A single tryptophan, the only one in the chain, lies in a loop near the amino terminus of the target, an ACT domain-containing protein from Burkholderiales. The surrounding site comprises loops, β-strands and a helix, and the binder is a nanobody. All structures and outcomes here are computed from modelled interfaces, not measured.

The target sequence is: APERVLQTTWSADVLGGRGASVYPVDLMIEATDRQGLLRDISEVFAREKINVVGVKTQSRRTAAFMQFTVEVSNSAQVQRACTLLGEVSGVVRAGRKA

The starting nanobody is: EVQLVESGGGLVQPGGSLRLSCAASGRLSTIIAMGWYRQAPGKGRELVAGIVVIGGRTGYADSVKGRFTISRDNAKNTLYLQMNSLRPEDTAVYYCAFSKEFLTGGGSFEAEYWGQGTLVTVSS

Computed backbone of the complex, before any changes:
């Protein structure tokens, strides 16, 4: 419904990154759904100083599928983030969306 | 599936306070945003306050800034709305709402799960 739309801008500036030219990248995460999954994933982004500007999540049976839109400075940052995300308990797959 | 149950509504005099609670159960692991909406008689439902799981950021409607505070207790899976300095125009049914997505920069916040509502009446 139209009245359900939040017009408040939600800043996702986790660590206040500055001076860097950044661009948006979509990451896809497939995981075994569990309590605390999003907290553990968000801690990776916070530690790596990656700003999260969008999230879509879906669950299906015992799996969770998540698309994170993040701002990064280079491909090495993306690669390191995906490696760390793959180490989160329950994560089956983490990578850049096409 | 997510179930939401609001409580804490009632009759209060202008200037008074109420604390609304929203107990959540079910599959909460993919919930990314939470909020309180209200609907006054004959009016549309409007967002009052929201909180995003990633980063913990909050947002408020201009009409309630400084008077209302949204918060959550993760251990109890409960969302709260502390309402202070209540005014007659705050009279409404208040709904708890949860969502599996959010977008910044003016994007939409589409709640997928709703409670049944709790009535708040502010009157002398």
């Amino acid at each position: 419904a139209p009245e359900r739309v939040l017009q408040t801008t939600w800043s996702a500036d986790v660590l206040g990154g500055r001076g860097a030219s950044v661009y948006p990248v979509d990451l896809m995460i497939e995981a075994t759904d569990r309590q605390g999954l999003l907290r553990d994933i968000s801690e990776v982004f916070a530690r790596e100083k990656i700003n999260v500007v969008g999230v879509k999540t879906q669950s299906r049976r015992t799996a969770a599928f998540m698309q994170f839109t993040v701002e990064v400075s280079n491909s090495a940052q993306v690669q390191r983030a995906c490696t760390l995300l793959g180490e989160v308990s329950g994560v089956v797959r983490a990578g850049r969306k096409a | 599936e997510v179930q939401l149950v609001e409580s804490g509504g009632g009759l209060v005099q202008p200037g008074g306070s109420l604390r609304l609670s929203c107990a959540a159960s079910g599959r909460l692991s993919t919930i990314i945003a939470m909020g309180w909406y209200r609907q006054a008689p004959g009016k549309g439902r409007e967002l009052v306050a929201g909180i995003v799981v990633i980063g913990g950021r909050t947002g408020y409607a201009d009409s309630v800034k400084g008077r209302f505070t949204i918060s959550r207790d993760n251990a109890k899976n409960t969302l709260y709305l502390q309402m202070n300095s209540l005014r007659p125009e705050d009279t409404a049914v208040y709904y708890c709402a949860f969502s599996k997505e959010f977008l910044t920069g003016g994007g939409s916040f589409e709640a997928e799960y709703w409670g049944q509502g709790t009535l708040v009446t502010v009157s002398s």

Numbering runs sequentially along each chain, not by an antibody scheme. The starting design cannot be placed reliably on the target. Each trial alters the best design so far, called the parent sequence.

In the presence of p.Phe102Trp, in CDR3, predicted binding appears enhanced. A defined pose emerges, with the indole against target Trp10, Val52, Val53 and Gly54 and a main-chain hydrogen bond to target Val55. The larger ring probably covers this nonpolar patch more fully. The substitution enters the parent sequence.

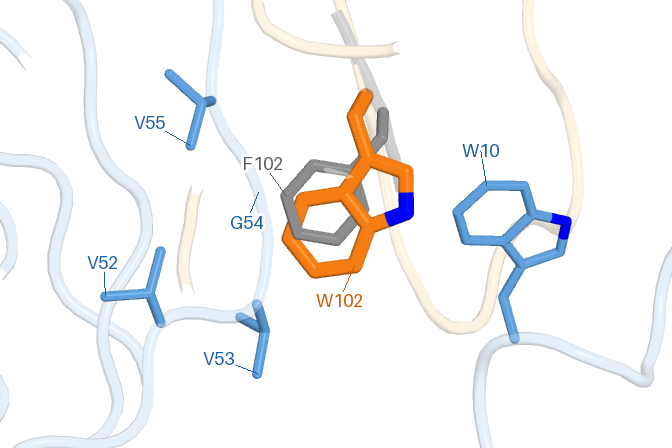
The site of p.Phe102Trp, with the old side chain in gray, the new in orange, and target Trp10 and Val52 to Val55 in blue. Here and below, any dashes link polar atoms that lie close in one sampled model; the discussion ignores those that don't recur across predictions.

With p.Trp102Gly, predicted binding weakens sharply, and the pose is again uncertain. Glycine removes the ring and loosens the backbone, either of which could unsettle the loop. Trp102 stays.

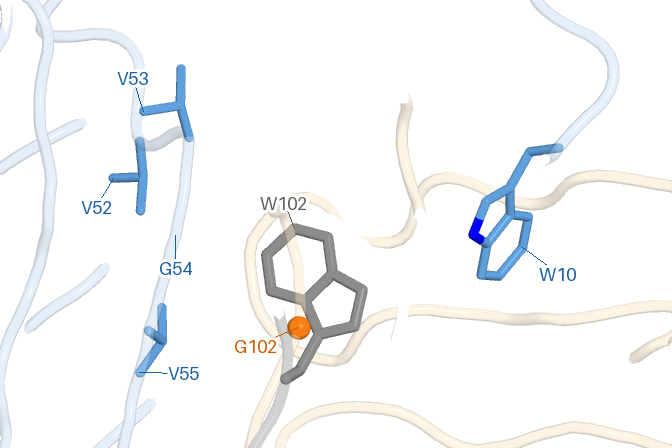
The site of p.Trp102Gly, with target Trp10 and Val52 to Val55.

Under p.Gly107Thr, in CDR3, the modelled interface becomes neither appreciably stronger nor weaker. Glycine only grazes target Leu6 and Gln7, and threonine makes no lasting contact, so little seems to be at stake. The parent sequence is unchanged.

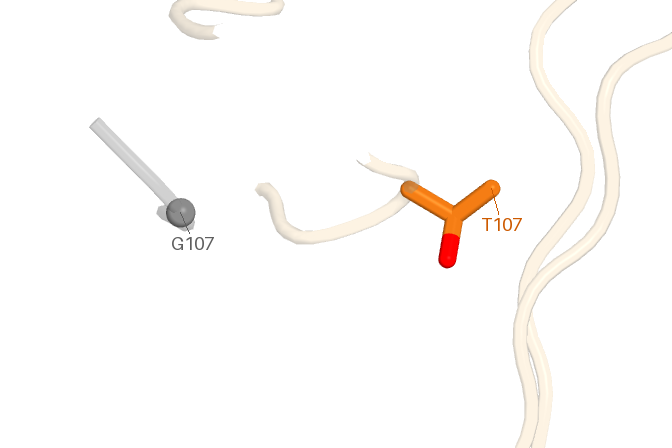
The site of p.Gly107Thr, with the old binder laid onto the new pose and no target residue near enough to draw.

If the binder takes on p.Thr104Ser, in CDR3, its predicted engagement is enhanced. Both residues lie against target Val53 and bond to it backbone to backbone, while serine gives up a contact with target Val14. Losing the methyl group may ease the backbone pairing, though the contacts alone do not explain the gain. Ser104 is carried forward.

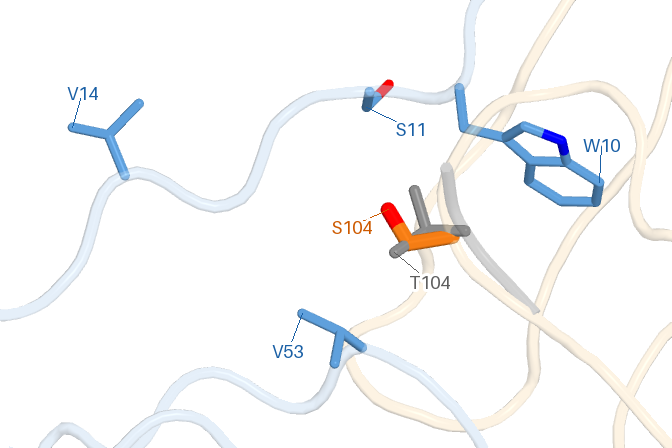
The site of p.Thr104Ser, with target Trp10, Ser11, Val14 and Val53.

Comparing p.Leu103Arg with the parent sequence, the predicted advantage goes to the variant. Leucine at this CDR3 position merely brushes target Val53 and Gly54, whereas arginine hydrogen-bonds to target Thr69. A long polar side chain seems better suited to reaching that hydroxyl-bearing residue. Arg103 is retained.

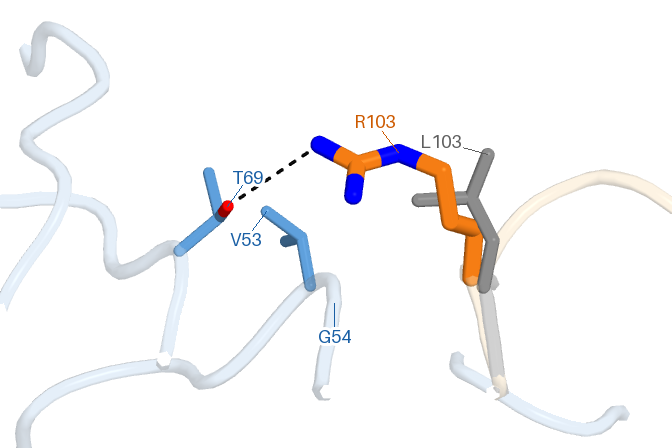
The site of p.Leu103Arg, with target Val53, Gly54 and Thr69.

Once p.Trp102Ala is introduced, the nanobody is predicted to be a far weaker binder. The main-chain bond to target Val55 survives, but the packing on target Trp10, Val53 and Gly54 disappears. The pose shifts: binder Val52 meets target Val14, and binder Arg57 loses its bond to the backbone of target Val52. Together with the glycine result, this suggests that the ring itself anchors the loop. Trp102 remains.

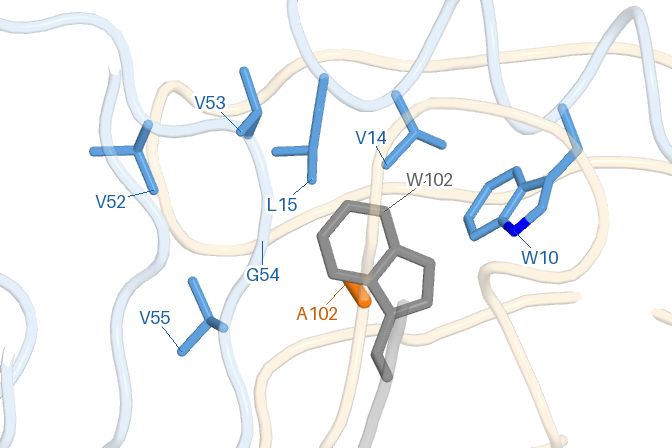
The site of p.Trp102Ala, with target residues including Trp10 and Val52 to Val55.

In the presence of p.Arg57Val in CDR2 and p.Ser104Leu in CDR3, predicted binding appears diminished. Arginine rests on target Val14 and hydrogen-bonds to the backbone of target Val52; valine, which has no side-chain donor, rests on target Trp10 instead. Leu104 keeps the contacts of serine. The lost bond is a plausible cause, but the two effects cannot be separated, and neither substitution is kept.

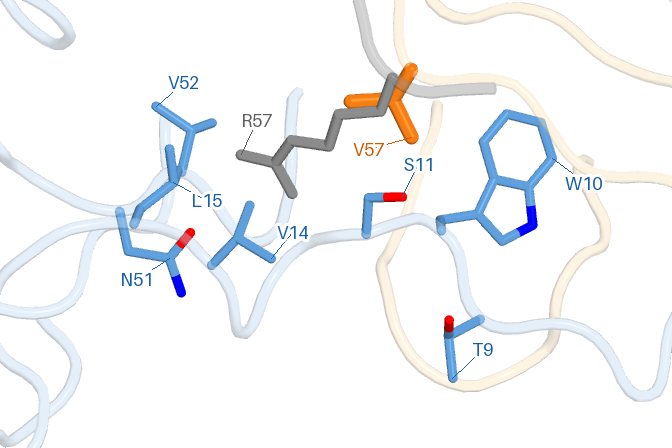
The site of p.Arg57Val, with target residues including Trp10, Val14, Asn51 and Val52.

With p.Val53Leu, in CDR2, predicted binding holds steady. The valine's faint contact with target Leu38 lapses, while neighbouring binder Ile54 settles against that residue, perhaps compensating. The parent sequence stands.

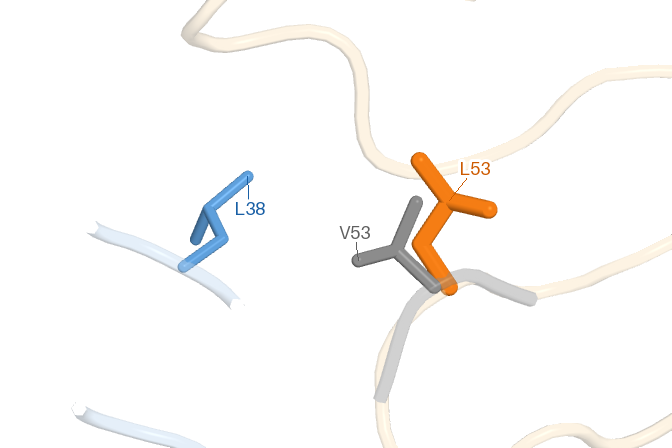
The site of p.Val53Leu, with target Leu38.

Under p.Val53Ile, the modelled interface keeps about the same strength. Isoleucine also finds no stable contact in place of the light touch on target Leu38, so extra bulk here seems to offer nothing. Binder Val53 stays.

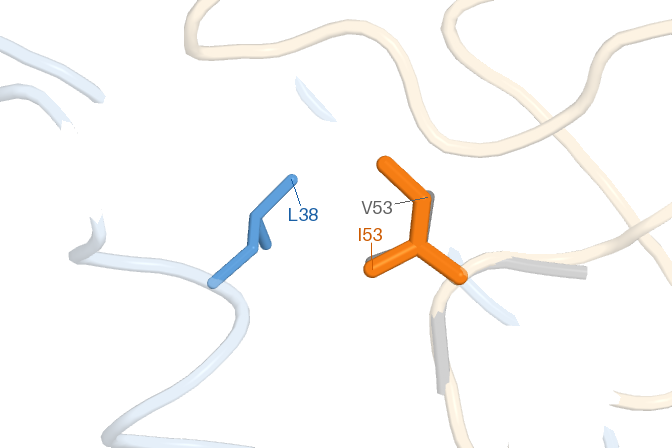
The site of p.Val53Ile, with target Leu38.

If the binder takes on p.Ile32Leu in CDR1 and p.Gly107Ser in CDR3, its engagement will likely be greatly impaired. Leucine, like isoleucine, contacts target Leu38, Val55 and Thr57. Position 107 trades a marginal contact with target Trp10 for one with target Arg4, and binder Arg103 loses its bond to target Thr69. These changes hardly account for so large a loss. The earlier tolerance of threonine at 107 casts suspicion on the altered branching at 32, without proving it. Both substitutions are discarded.

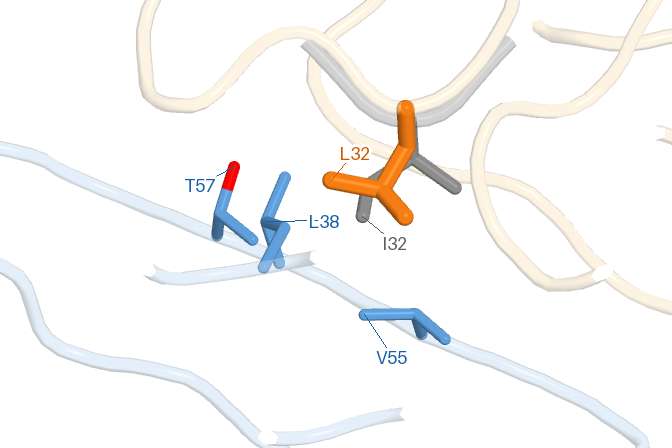
The site of p.Ile32Leu, with target Leu38, Val55 and Thr57.

Between p.Thr30Met, in CDR1, and the parent sequence, the variant has the predicted advantage. Threonine engages only target Thr57. Methionine preserves that contact and its backbone hydrogen bond while extending to target Asp33, Leu37, Leu38, Ala64 and Met66. Its long, flexible side chain probably fills a largely hydrophobic pocket that threonine cannot reach. Met30 joins the parent sequence.

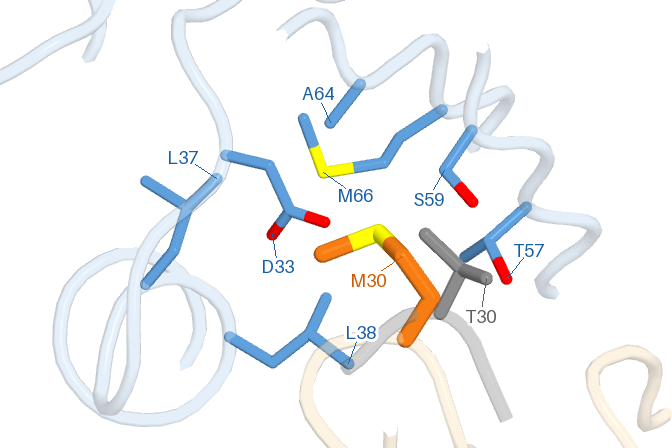
The site of p.Thr30Met, with target residues including Leu37, Leu38, Thr57, Ala64 and Met66.

Once p.Arg103Leu is introduced, the nanobody is expected to bind more weakly. In this parent, arginine only skims target Val53, Gly54 and Thr69. Leucine loses the touch on Thr69, and binder Arg57 comes away from target Trp10. The reversal supports the preference for arginine, although a persistent hydrogen bond seems not to be the whole reason. Arg103 stays.

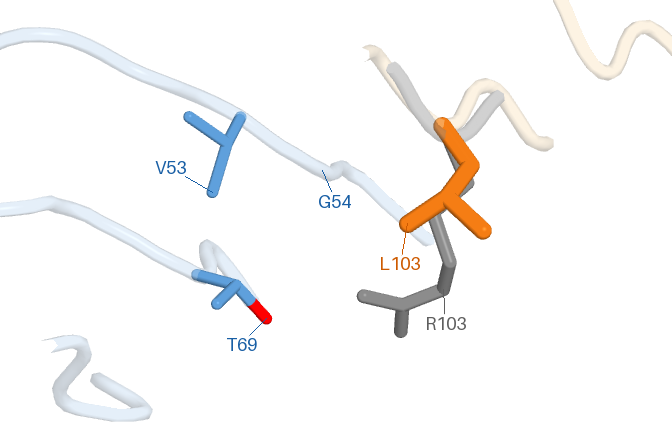
The site of p.Arg103Leu, with target Val53, Gly54 and Thr69.

In the presence of p.Arg27His, in CDR1, predicted binding appears essentially unaffected. Arginine forms a salt bridge with target Asp33 and a hydrogen bond to the backbone of target Arg61. Histidine offers only a hydrogen bond to Asp33, and binder Arg57 again leaves target Trp10. A polar partner for the aspartate may be sufficient. The parent sequence keeps Arg27.

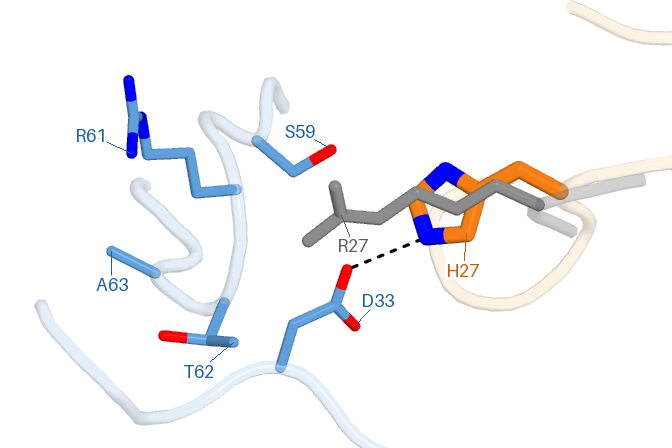
The site of p.Arg27His, with target residues including Asp33 and Arg61.

With p.Ile32Tyr, predicted binding weakens greatly. Isoleucine nestles against target Leu38, Val55 and Thr57, but the tyrosine variant yields no dependable pose. The space between helix and strand is probably too tight for a phenolic ring. Ile32 is retained.

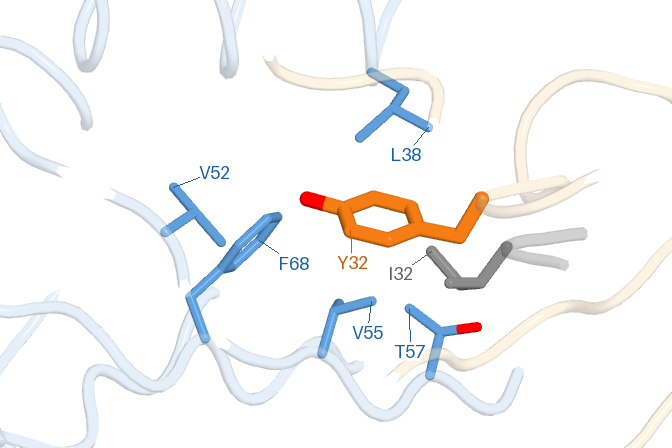
The site of p.Ile32Tyr, with target residues including Leu38, Val55 and Thr57.

Under p.Gly55Glu and p.Gly59Leu, in and beside CDR2, the modelled interface becomes stronger. Glutamate exchanges a backbone hydrogen bond to target Ser42 for contact with target Ala46. Leucine lies along target Thr8, Thr9 and Trp10, which glycine scarcely reaches. Other contacts rearrange: binder Val53 gains target Leu38 and Arg39, binder Ile54 moves from target Ser42 and Phe68 to target Val55, and binder Ile32 leaves target Thr57. Better coverage of the tryptophan loop may contribute, but neither substitution can be credited alone. Both are carried forward.

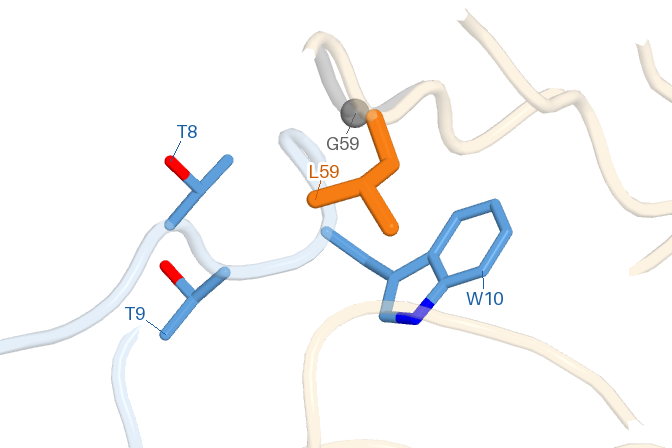
The site of p.Gly59Leu, with target Thr8, Thr9 and Trp10.

If the binder takes on p.Gly106Lys, in CDR3, its engagement will likely be preserved. Glycine has no regular partner, while lysine adds a backbone hydrogen bond with target Trp10. The contacts do not reveal why this brings no gain, and the parent sequence is unchanged.

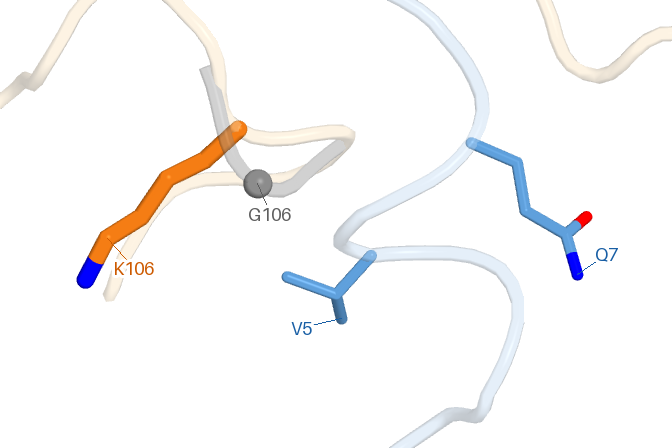
The site of p.Gly106Lys, with target Val5 and Gln7.

The best design overall carries p.Thr30Met, p.Gly55Glu, p.Gly59Leu, p.Phe102Trp, p.Leu103Arg and p.Thr104Ser. It is predicted to bind far better than the starting nanobody, through a confidently modelled interface.

Its sequence is: EVQLVESGGGLVQPGGSLRLSCAASGRLSMIIAMGWYRQAPGKGRELVAGIVVIEGRTLYADSVKGRFTISRDNAKNTLYLQMNSLRPEDTAVYYCAFSKEWRSGGGSFEAEYWGQGTLVTVSS

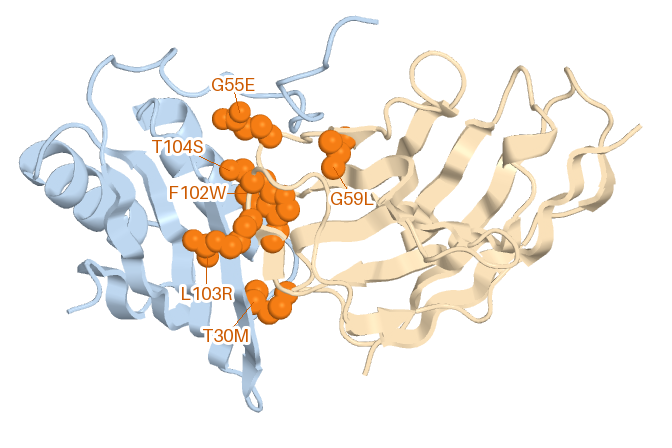
The final complex, with the target in pale blue, the binder in pale orange and side chains that differ from the start as orange spheres.

Against this target, the predictions favor nonpolar packing around a backbone pairing with the strand from Val53 to Thr57, made by binder positions 100, 102 and 104. Position 102 needs a large aromatic side chain, best supplied by tryptophan, to meet both that strand and target Trp10, which binder Val52, Leu59 and Phe109 also contact. Position 30 favors a long hydrophobic side chain such as methionine, reaching target Leu37, Leu38 and Met66, and position 32 favors isoleucine. Serine is preferred to threonine at 104, and arginine to leucine at 103.

Polar contacts border this core. Binder position 27 accepts arginine or histidine opposite target Asp33, and binder Arg57 pairs with target Asp13, Asn51 and the backbone of Val52. Glu55 and Leu59 are supported only as a pair. The predictions warn against a small residue at 102, tyrosine at 32 and, less certainly, leucine at 32 or valine at 57, while the larger side chains tried at 53, 106 and 107 bring no benefit.